Side-chain substitutions in a minibinder against SixA

The target is the phosphohistidine phosphatase SixA from Verrucomicrobiota: MKLYFLRHGKADWPNWKGADDDRPLTKAGRKEVRMMAKFLVRLKVKPDLVLTSPLPRAAQTAAIAAEELGLKCLEEKSLAPDFGMAELKRLQKKHADKCLMLVGHEEDFSRVIAGLTKNEIKLAKAGVALVELKEPDSGKLRWLFPPKFSRVVSRFSG

The starting design is a minibinder of 94 residues: DEEEEDREIERELYELLEEMDEFEKRVSSKELKNLSKDEKQKLVTKAMKKFWNKLERLFRRVRETDSEAIEILIMKAFEKLESLEEVMEEFLEQ

Backbone model:
């Protein structure tokens, strides 16, 4: 079974005065997420369903990705900060027949990927990792795409 | 035969990496300094489209390999293509 981990895009606002959880994507963040989503479409990356943290920056990231991939997008409260292996197992059981794209946060995703694959990685904002599960709690890190790889598609693929 | 398919994919990845390296050297040389902006743009677009199309096809063929060598090479090819895009931006600005 395939799990796609997408970290929310850039939401770095100078002098943000609201609650930290409420920070939305920046304009640059939205553009970068859309470029990444188009990159994934070109490579025929095909999750069945997008699940997202309810935090605005994650939900906005997921909405853009789902739009480009032509998929449904659902909020899952357990993808909010402090997402871990217990939450992952519950989501897999709830959506047992589906290849999931999970939209959420660092450092939760890095910790979960390390637990599943023994690979210690850092997932950039708007970055995507594919984990292929061989067993319920064990798998292989197939690839890791930082958002910078998406520039080639936007510029040179037509 | 999966092993023969893997060996062919690996060979094509090495060839692609070499082609990108050679294109980068050519663009960085003085040989192309006299091209117009339009000529530079056409050269870059043609080459980068070729490299991207080859890489895209190879990525699709690698979908179920267990070869660690191929996984490393495919990621190196993506990294090289991204760094080459940066070199091409500089070339086009000259």
């Amino acid at each position: 079974m395939k799990l796609y981990f997408l970290r929310h895009g850039k939401a770095d606002w100078p002098n943000w005065k609201g609650a930290d959880d409420d920070r939305p994507l920046t304009k640059a963040g939205r553009k970068e997420v859309r470029m990444m989503a188009k990159f994934l479409v070109r490579l025929k990356v095909k999750p069945d369903l997008v699940l997202t943290s309810p935090l605005p920056r994650a939900a906005q990231t997921a909405a853009i990705a789902a739009e480009e991939l032509g998929l449904k997008c659902l909020e899952e409260k357990s993808l909010a900060p402090d997402f871990g292996m217990a939450e992952l197992k519950r989501l897999q059981k709830k959506h047992a027949d589906k290849c999931l794209m999970l939209v959420g946060h660092e450092e939760d995703f890095s910790r979960v990927i390390a637990g599943l694959t023994k690979n210690e990685i850092k997932l950039a904002k708007a970055g995507v990792a594919l984990v292929e599960l061989k067993e319920p709690d064990s798998g292989k890190l197939r690839w890791l795409f930082p958002p910078k790889f998406s520039r080639v598609v936007s510029r040179f693929s037509g | 035969d999966e092993e023969e398919e893997d060996r062919e994919i690996e060979r094509e990845l090495y060839e692609l990496l070499e082609e990108m390296d050679e294109f980068e050297k050519r663009v960085s040389s003085k040989e192309l300094k006299n091209l117009s902006k339009d000529e530079k743009q056409k050269l870059v677009t043609k080459a980068m489209k070729k490299f991207w199309n080859k890489l895209e096809r190879l990525f699709r063929r690698v979908r179920e390999t267990d070869s660690e060598a191929i996984e490393i090479l495919i990621m190196k090819a993506f990294e090289k293509l991204e760094s080459l895009e940066e070199v091409m931006e500089e070339f086009l600005e000259q």

The site on the target combines hydrophobic and basic side chains. F39 and L43 come from one helix, F149, V152, V153 and F156 from another, and W143 and F145 from a strand. Among and around them lie R42, K44, K134, K140, R142, K148, R151 and R155. The binder faces this surface with its second and third helices and the loop between them.

Every structure and every effect on binding described here comes from computation, not from experiment. Each round makes one or two substitutions in the baseline, meaning the best design so far, and compares the result with it.

The first round makes F78Y in the binder's third helix, where F78 packs against the target's F39, L43, F145 and F149. The predicted affinity shows a large decline from the baseline. The variant has no reliable bound structure, so its contacts cannot be read. Tyrosine adds only a hydroxyl, but that group needs both room and a hydrogen-bond partner, and this hydrophobic pocket probably offers neither.

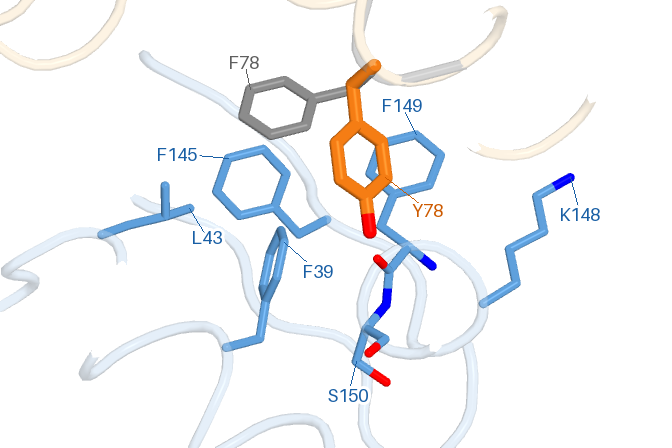
F78Y overlaid on the baseline pose near target F39, L43, F145 and F149, with the old side chain gray, the new one orange and target residues blue. Throughout, dashed lines are the polar contacts of just the one model drawn; the discussion ignores those that don't recur across predictions.

The second round pairs R60K with F78V. R60, in the binder's second helix, hydrogen-bonds to the backbone of target R42 and lies against the similarly charged K44, while F78 sits in its pocket. The computed outcome is a large loss of binding, and the variant cannot be placed on the target with confidence. Valine would leave much of the pocket empty, though the lysine may share the blame.

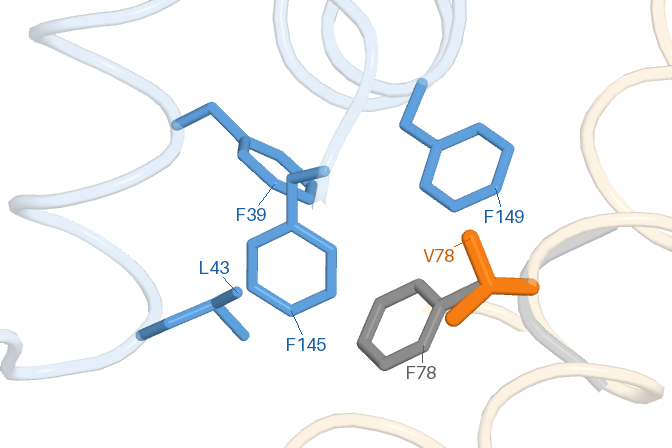
F78V overlaid on the baseline pose, with target F39, L43, F145 and F149.

Next comes K49V, at a second-helix position where the binder's lysine rests against target F156. The substitution is predicted to weaken binding. Valine still touches F156, and binder M75 even gains a contact with target W143, so the contacts do not explain the loss. One possibility is that a β-branched residue suits the helix less well than lysine does.

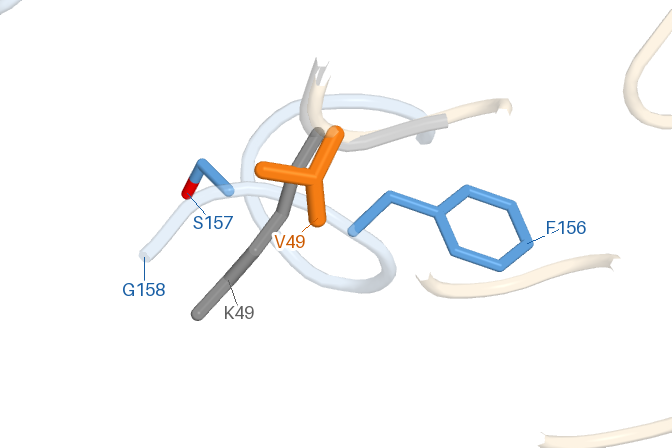
K49V beside target F156, S157 and G158.

The fourth round makes E71D in the third helix, where the binder's glutamate forms salt bridges with target K140 and R142. The predicted verdict on binding is strongly favorable, and this variant becomes the baseline. D71 gives up K140 but keeps the salt bridge with R142 and now packs against it too. Elsewhere, binder V62 gains a backbone hydrogen bond to target R142, binder R63 packs against target K44, and binder D66 pairs with target K134. The shorter acid may let this end of the binder settle closer, which would explain how removing one methylene affects several neighbors.

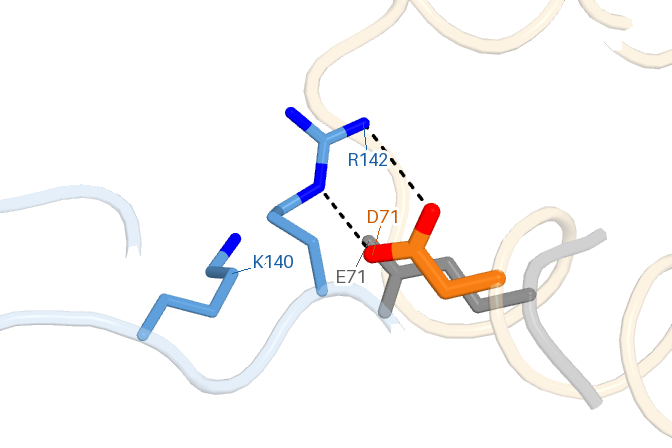
E71D with target K140 and R142.

With D71 in place, the fifth round tries E82D. Binder E82, farther along the same helix, packs against target K148 and F149 and forms a salt bridge with R151. Checked in silico, the change looks like a wash, and the baseline keeps E82. Aspartate preserves those contacts and adds a salt bridge to K148. Either acid seems adequate here, and an extra ion pair on paper need not raise predicted affinity.

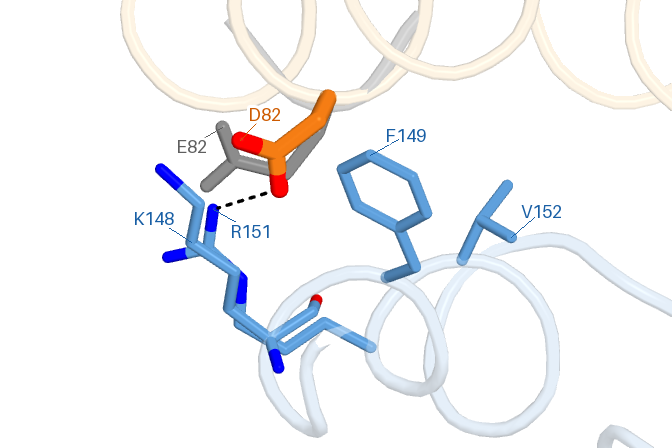
E82D with target K148, F149, R151 and V152.

The sixth round combines W52Y and F78Y. From the binder's second helix, W52 spreads across target F39, R42, L43, V152, V153 and S157, sharing F39 and L43 with binder F78. With both tyrosines, the binder is predicted to hold the target far less tightly, and no dependable pose emerges. F78Y was already very costly alone, so this result says little about tyrosine at position 52.

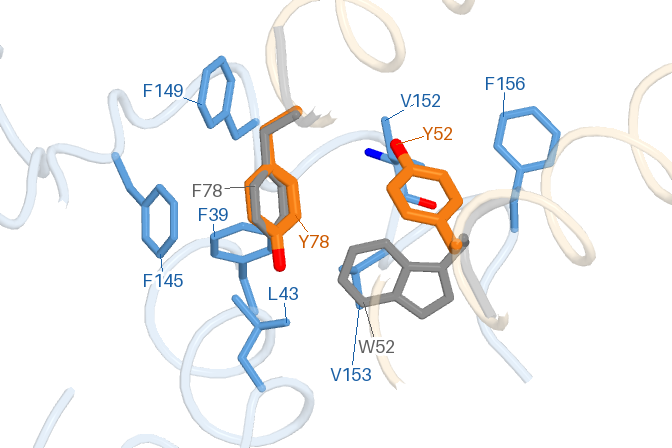
W52Y and F78Y overlaid on the baseline pose, with target F39, L43, F145, F149, V152, V153 and F156.

The seventh round makes F78W, again replacing the ring that lies among target F39, L43, F145 and F149. Modelled affinity falls far below the baseline. Tryptophan reaches the same target residues, so the contacts alone do not account for the drop. The pocket may fit a phenyl ring closely enough that a larger indole strains the surrounding packing.

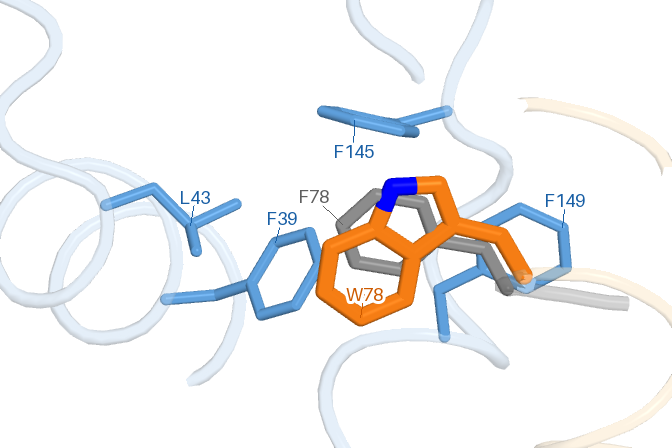
F78W among target F39, L43, F145 and F149.

The next substitution is L81K, one helical turn from binder F78, where leucine packs against target V152. The predicted outcome is a major loss of binding, with no trustworthy model of the complex. Lysine would put a positive charge against a nonpolar side chain, on a target helix that already carries R151 and R155. Both charge burial and repulsion are plausible costs.

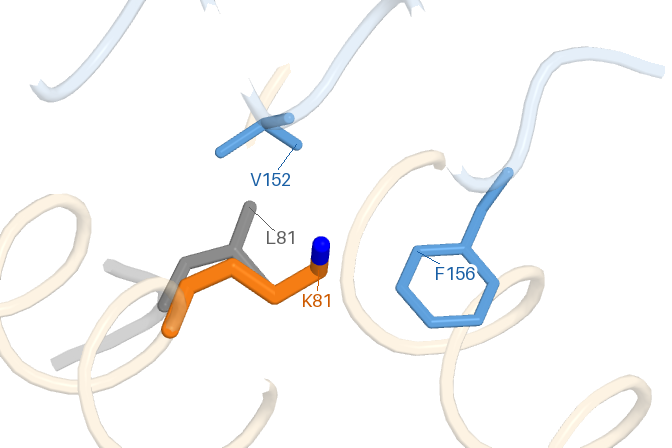
L81K near target V152 and F156.

The ninth round joins F78I to E85Q. Binder F78 occupies the hydrophobic pocket, and binder E85, in the same helix, touches target V152 and forms a salt bridge with R155. The pair sharply weakens computed binding and leaves the pose uncertain. The effects cannot be separated, but poor filling of the pocket by isoleucine would agree with the other results at position 78.

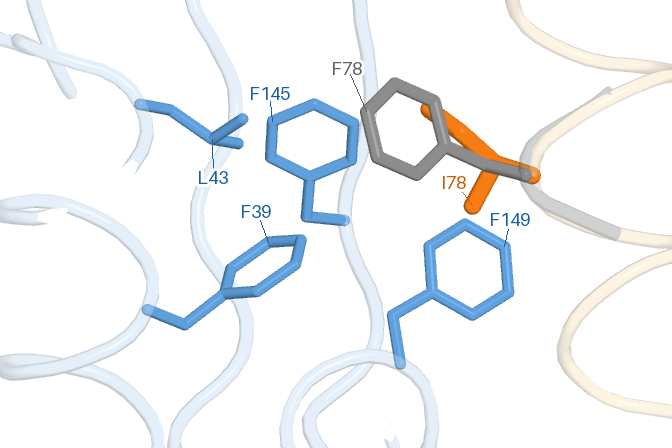
F78I overlaid on the baseline pose, with target F39, L43, F145 and F149.

The tenth round makes W52R and R63N in the second helix. Binder W52 covers the patch around target F39, L43 and V153, while binder R63 packs against target K44 and hydrogen-bonds to its backbone. Here the modelled verdict is strongly unfavorable. R52 retains only V153, and N63 merely grazes target K2, R142 and W143. Small gains, such as binder E56 touching target L43, do not make up for this. Trading a broad aromatic surface for a cation near target R42 is a likely cost, but the lost hold on K44 could matter as well.

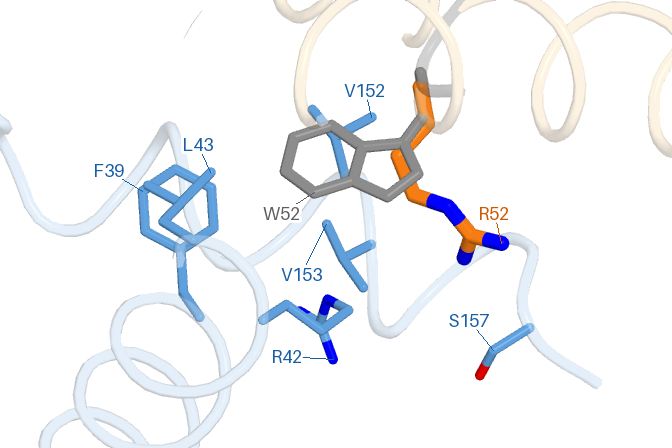
W52R with target F39, R42, L43, V152, V153 and S157.

The eleventh round makes E82R, replacing the binder glutamate that lies against target K148 and F149 and pairs with R151. In silico, this looks like a severe downgrade. Arginine keeps the packing but loses the salt bridge, and target R151 pairs with binder E89 instead. Since aspartate was tolerated, charge probably matters more than length at a position flanked by K148 and R151.

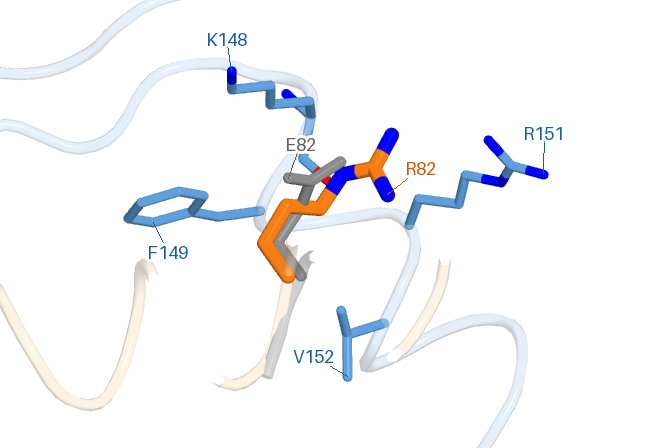
E82R with target K148, F149, R151 and V152.

R60Q and V62E come next, both in the second helix. In the baseline, binder R60 lies against the positive target K44, and binder V62 makes a backbone hydrogen bond to target R142. With these changes, the modelled binder appears to bind less tightly. Q60 removes the like-charge pairing and hydrogen-bonds to the backbone of target L43, and E62 forms a salt bridge with R142. However, the backbone bond at position 62 disappears, as does the packing of binder R63 on K44. Both lost contacts arrived with E71D, so the pair may disturb that fit despite its better-matched charges.

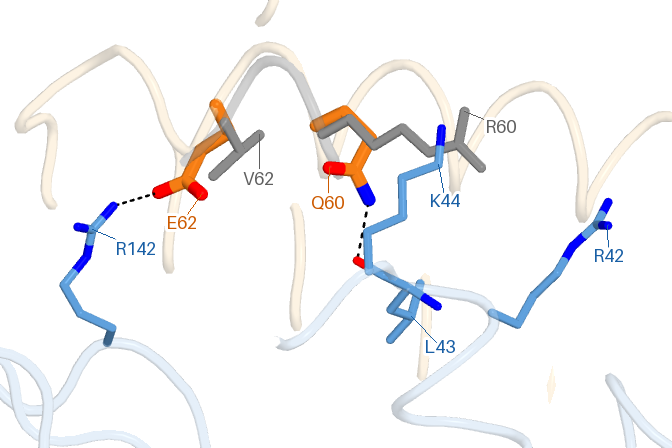
R60Q and V62E with target R42, L43, K44 and R142.

The thirteenth round makes M48Y, at a second-helix position where methionine packs against target F156. Predicted affinity declines from the baseline. Tyrosine reaches farther, touching target V152 and R155 as well, but binder E85 loses its contact with V152 and its salt bridge with R155. The ring seems to gain its contacts by crowding out a neighbor.

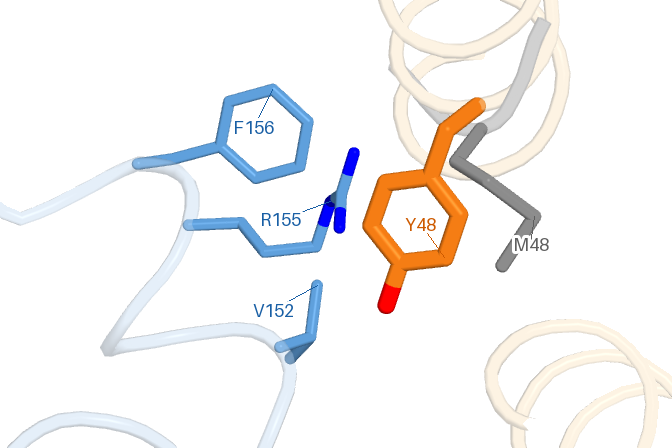
M48Y with target V152, R155 and F156.

The fourteenth round combines K49R and T65I. Binder K49 rests on target F156, and T65, in the binder's loop, makes a backbone hydrogen bond to target R142. The computed outcome is no real change in binding, so neither is carried forward. R49 keeps the packing and adds a hydrogen bond to the backbone of F156. I65 keeps its bond, as might be expected of a main-chain interaction. Both positions seem to accept these residues, unless opposite effects cancel.

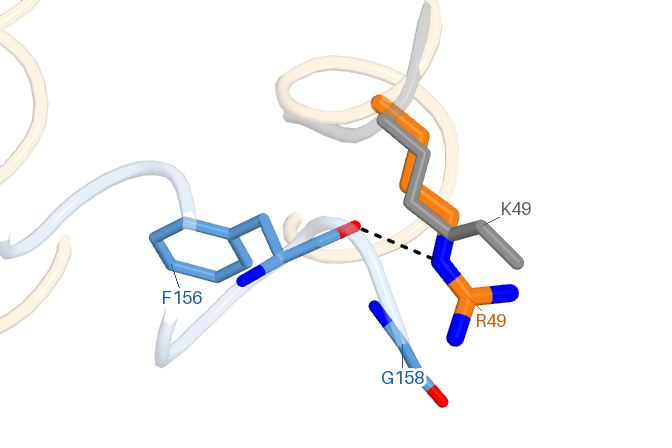
K49R with target F156 and G158.

The fifteenth round makes F59V in the second helix, where the binder's ring packs against target L43, W143 and F145. The substitution is predicted to weaken binding greatly, and no convincing complex is obtained. Valine is probably too short to span those residues, so being hydrophobic does not appear to be enough.

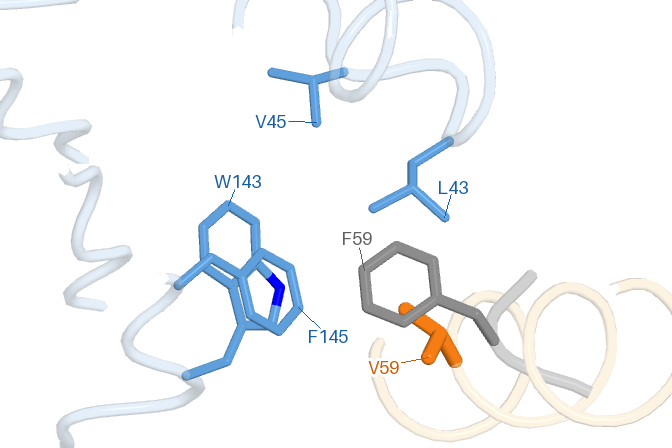
F59V with target L43, V45, W143 and F145.

The sixteenth round makes L81M, replacing the binder leucine that touches target V152. The predicted verdict is neutral, and leucine stays. Methionine only brushes V152, and binder R60 no longer sits close to the charge of target K44. Set beside L81K, this suggests that avoiding a positive charge at position 81 matters more than tight packing.

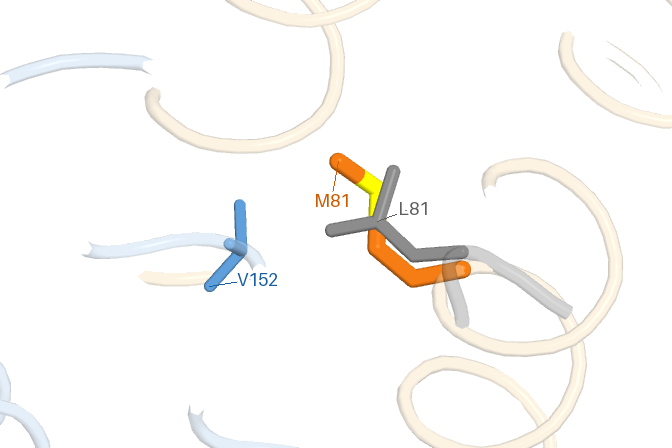
L81M beside target V152.

The seventeenth round pairs E85S with E89M, late in the third helix. Both binder glutamates pack against target R155 and form salt bridges with it, and E85 also touches V152. Checked in silico, the pair looks like an upgrade, and it becomes the baseline. S85 hydrogen-bonds to R155, M89 packs against it, and binder E86 takes over the salt bridge, although binder E56 loses its own with target R42. Thinning a crowded cluster of acids may reduce repulsion within the binder while still giving R155 a counter-charge. Neither substitution was tried alone, so the credit belongs to the pair.

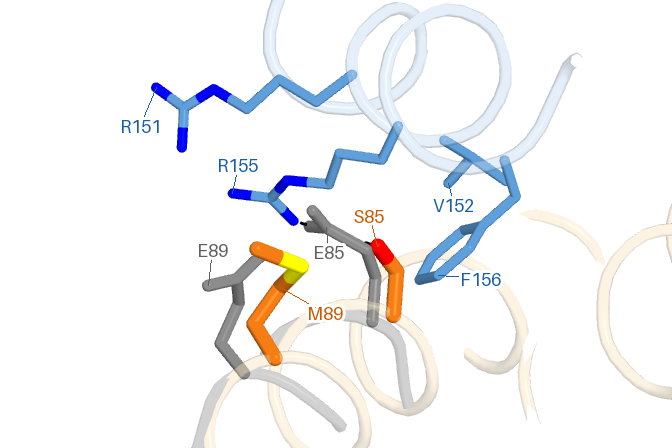
E85S and E89M with target R151, V152, R155 and F156.

The best design overall carries E71D, E85S and E89M. It has a confidently modelled interface and is predicted to bind far better than the starting design. Its sequence is: DEEEEDREIERELYELLEEMDEFEKRVSSKELKNLSKDEKQKLVTKAMKKFWNKLERLFRRVRETDSEAIDILIMKAFEKLESLSEVMMEFLEQ

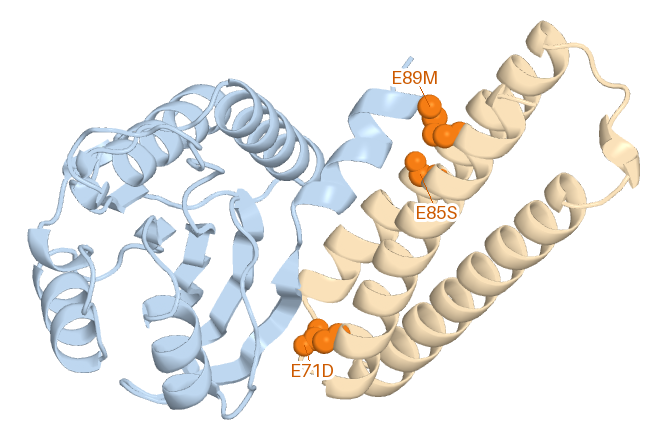
The whole final complex, with the target pale blue, the binder pale orange and the side chains that differ from the start as orange spheres.

For this target, the predictions favor an aromatic core of closely matched size. Binder F78 fills the pocket formed by target F39, L43, F145 and F149, and every variant that replaces it fares much worse. Binder F59 appears to need its ring against target L43, W143 and F145. W52 also looks worth keeping, though it was only changed alongside other residues. Around this core, the models prefer methionine to tyrosine at binder position 48, a long side chain such as lysine to valine at 49, and leucine or methionine to lysine at 81.

Along the target's basic rim, the predictions favor well-placed acids over simply more of them. That means aspartate at binder position 71 for target R142, either acid at 82 near target K148 and R151, and S85 with M89 around target R155, leaving E86 to supply the charge. The backbone bonds from binder V62 and T65 to target R142, and the hold of binder R63 on target K44, appear worth preserving. The changes they argue against most strongly are resizing the core rings, adding a hydroxyl at binder position 78, and placing a positive charge at 81 or 82.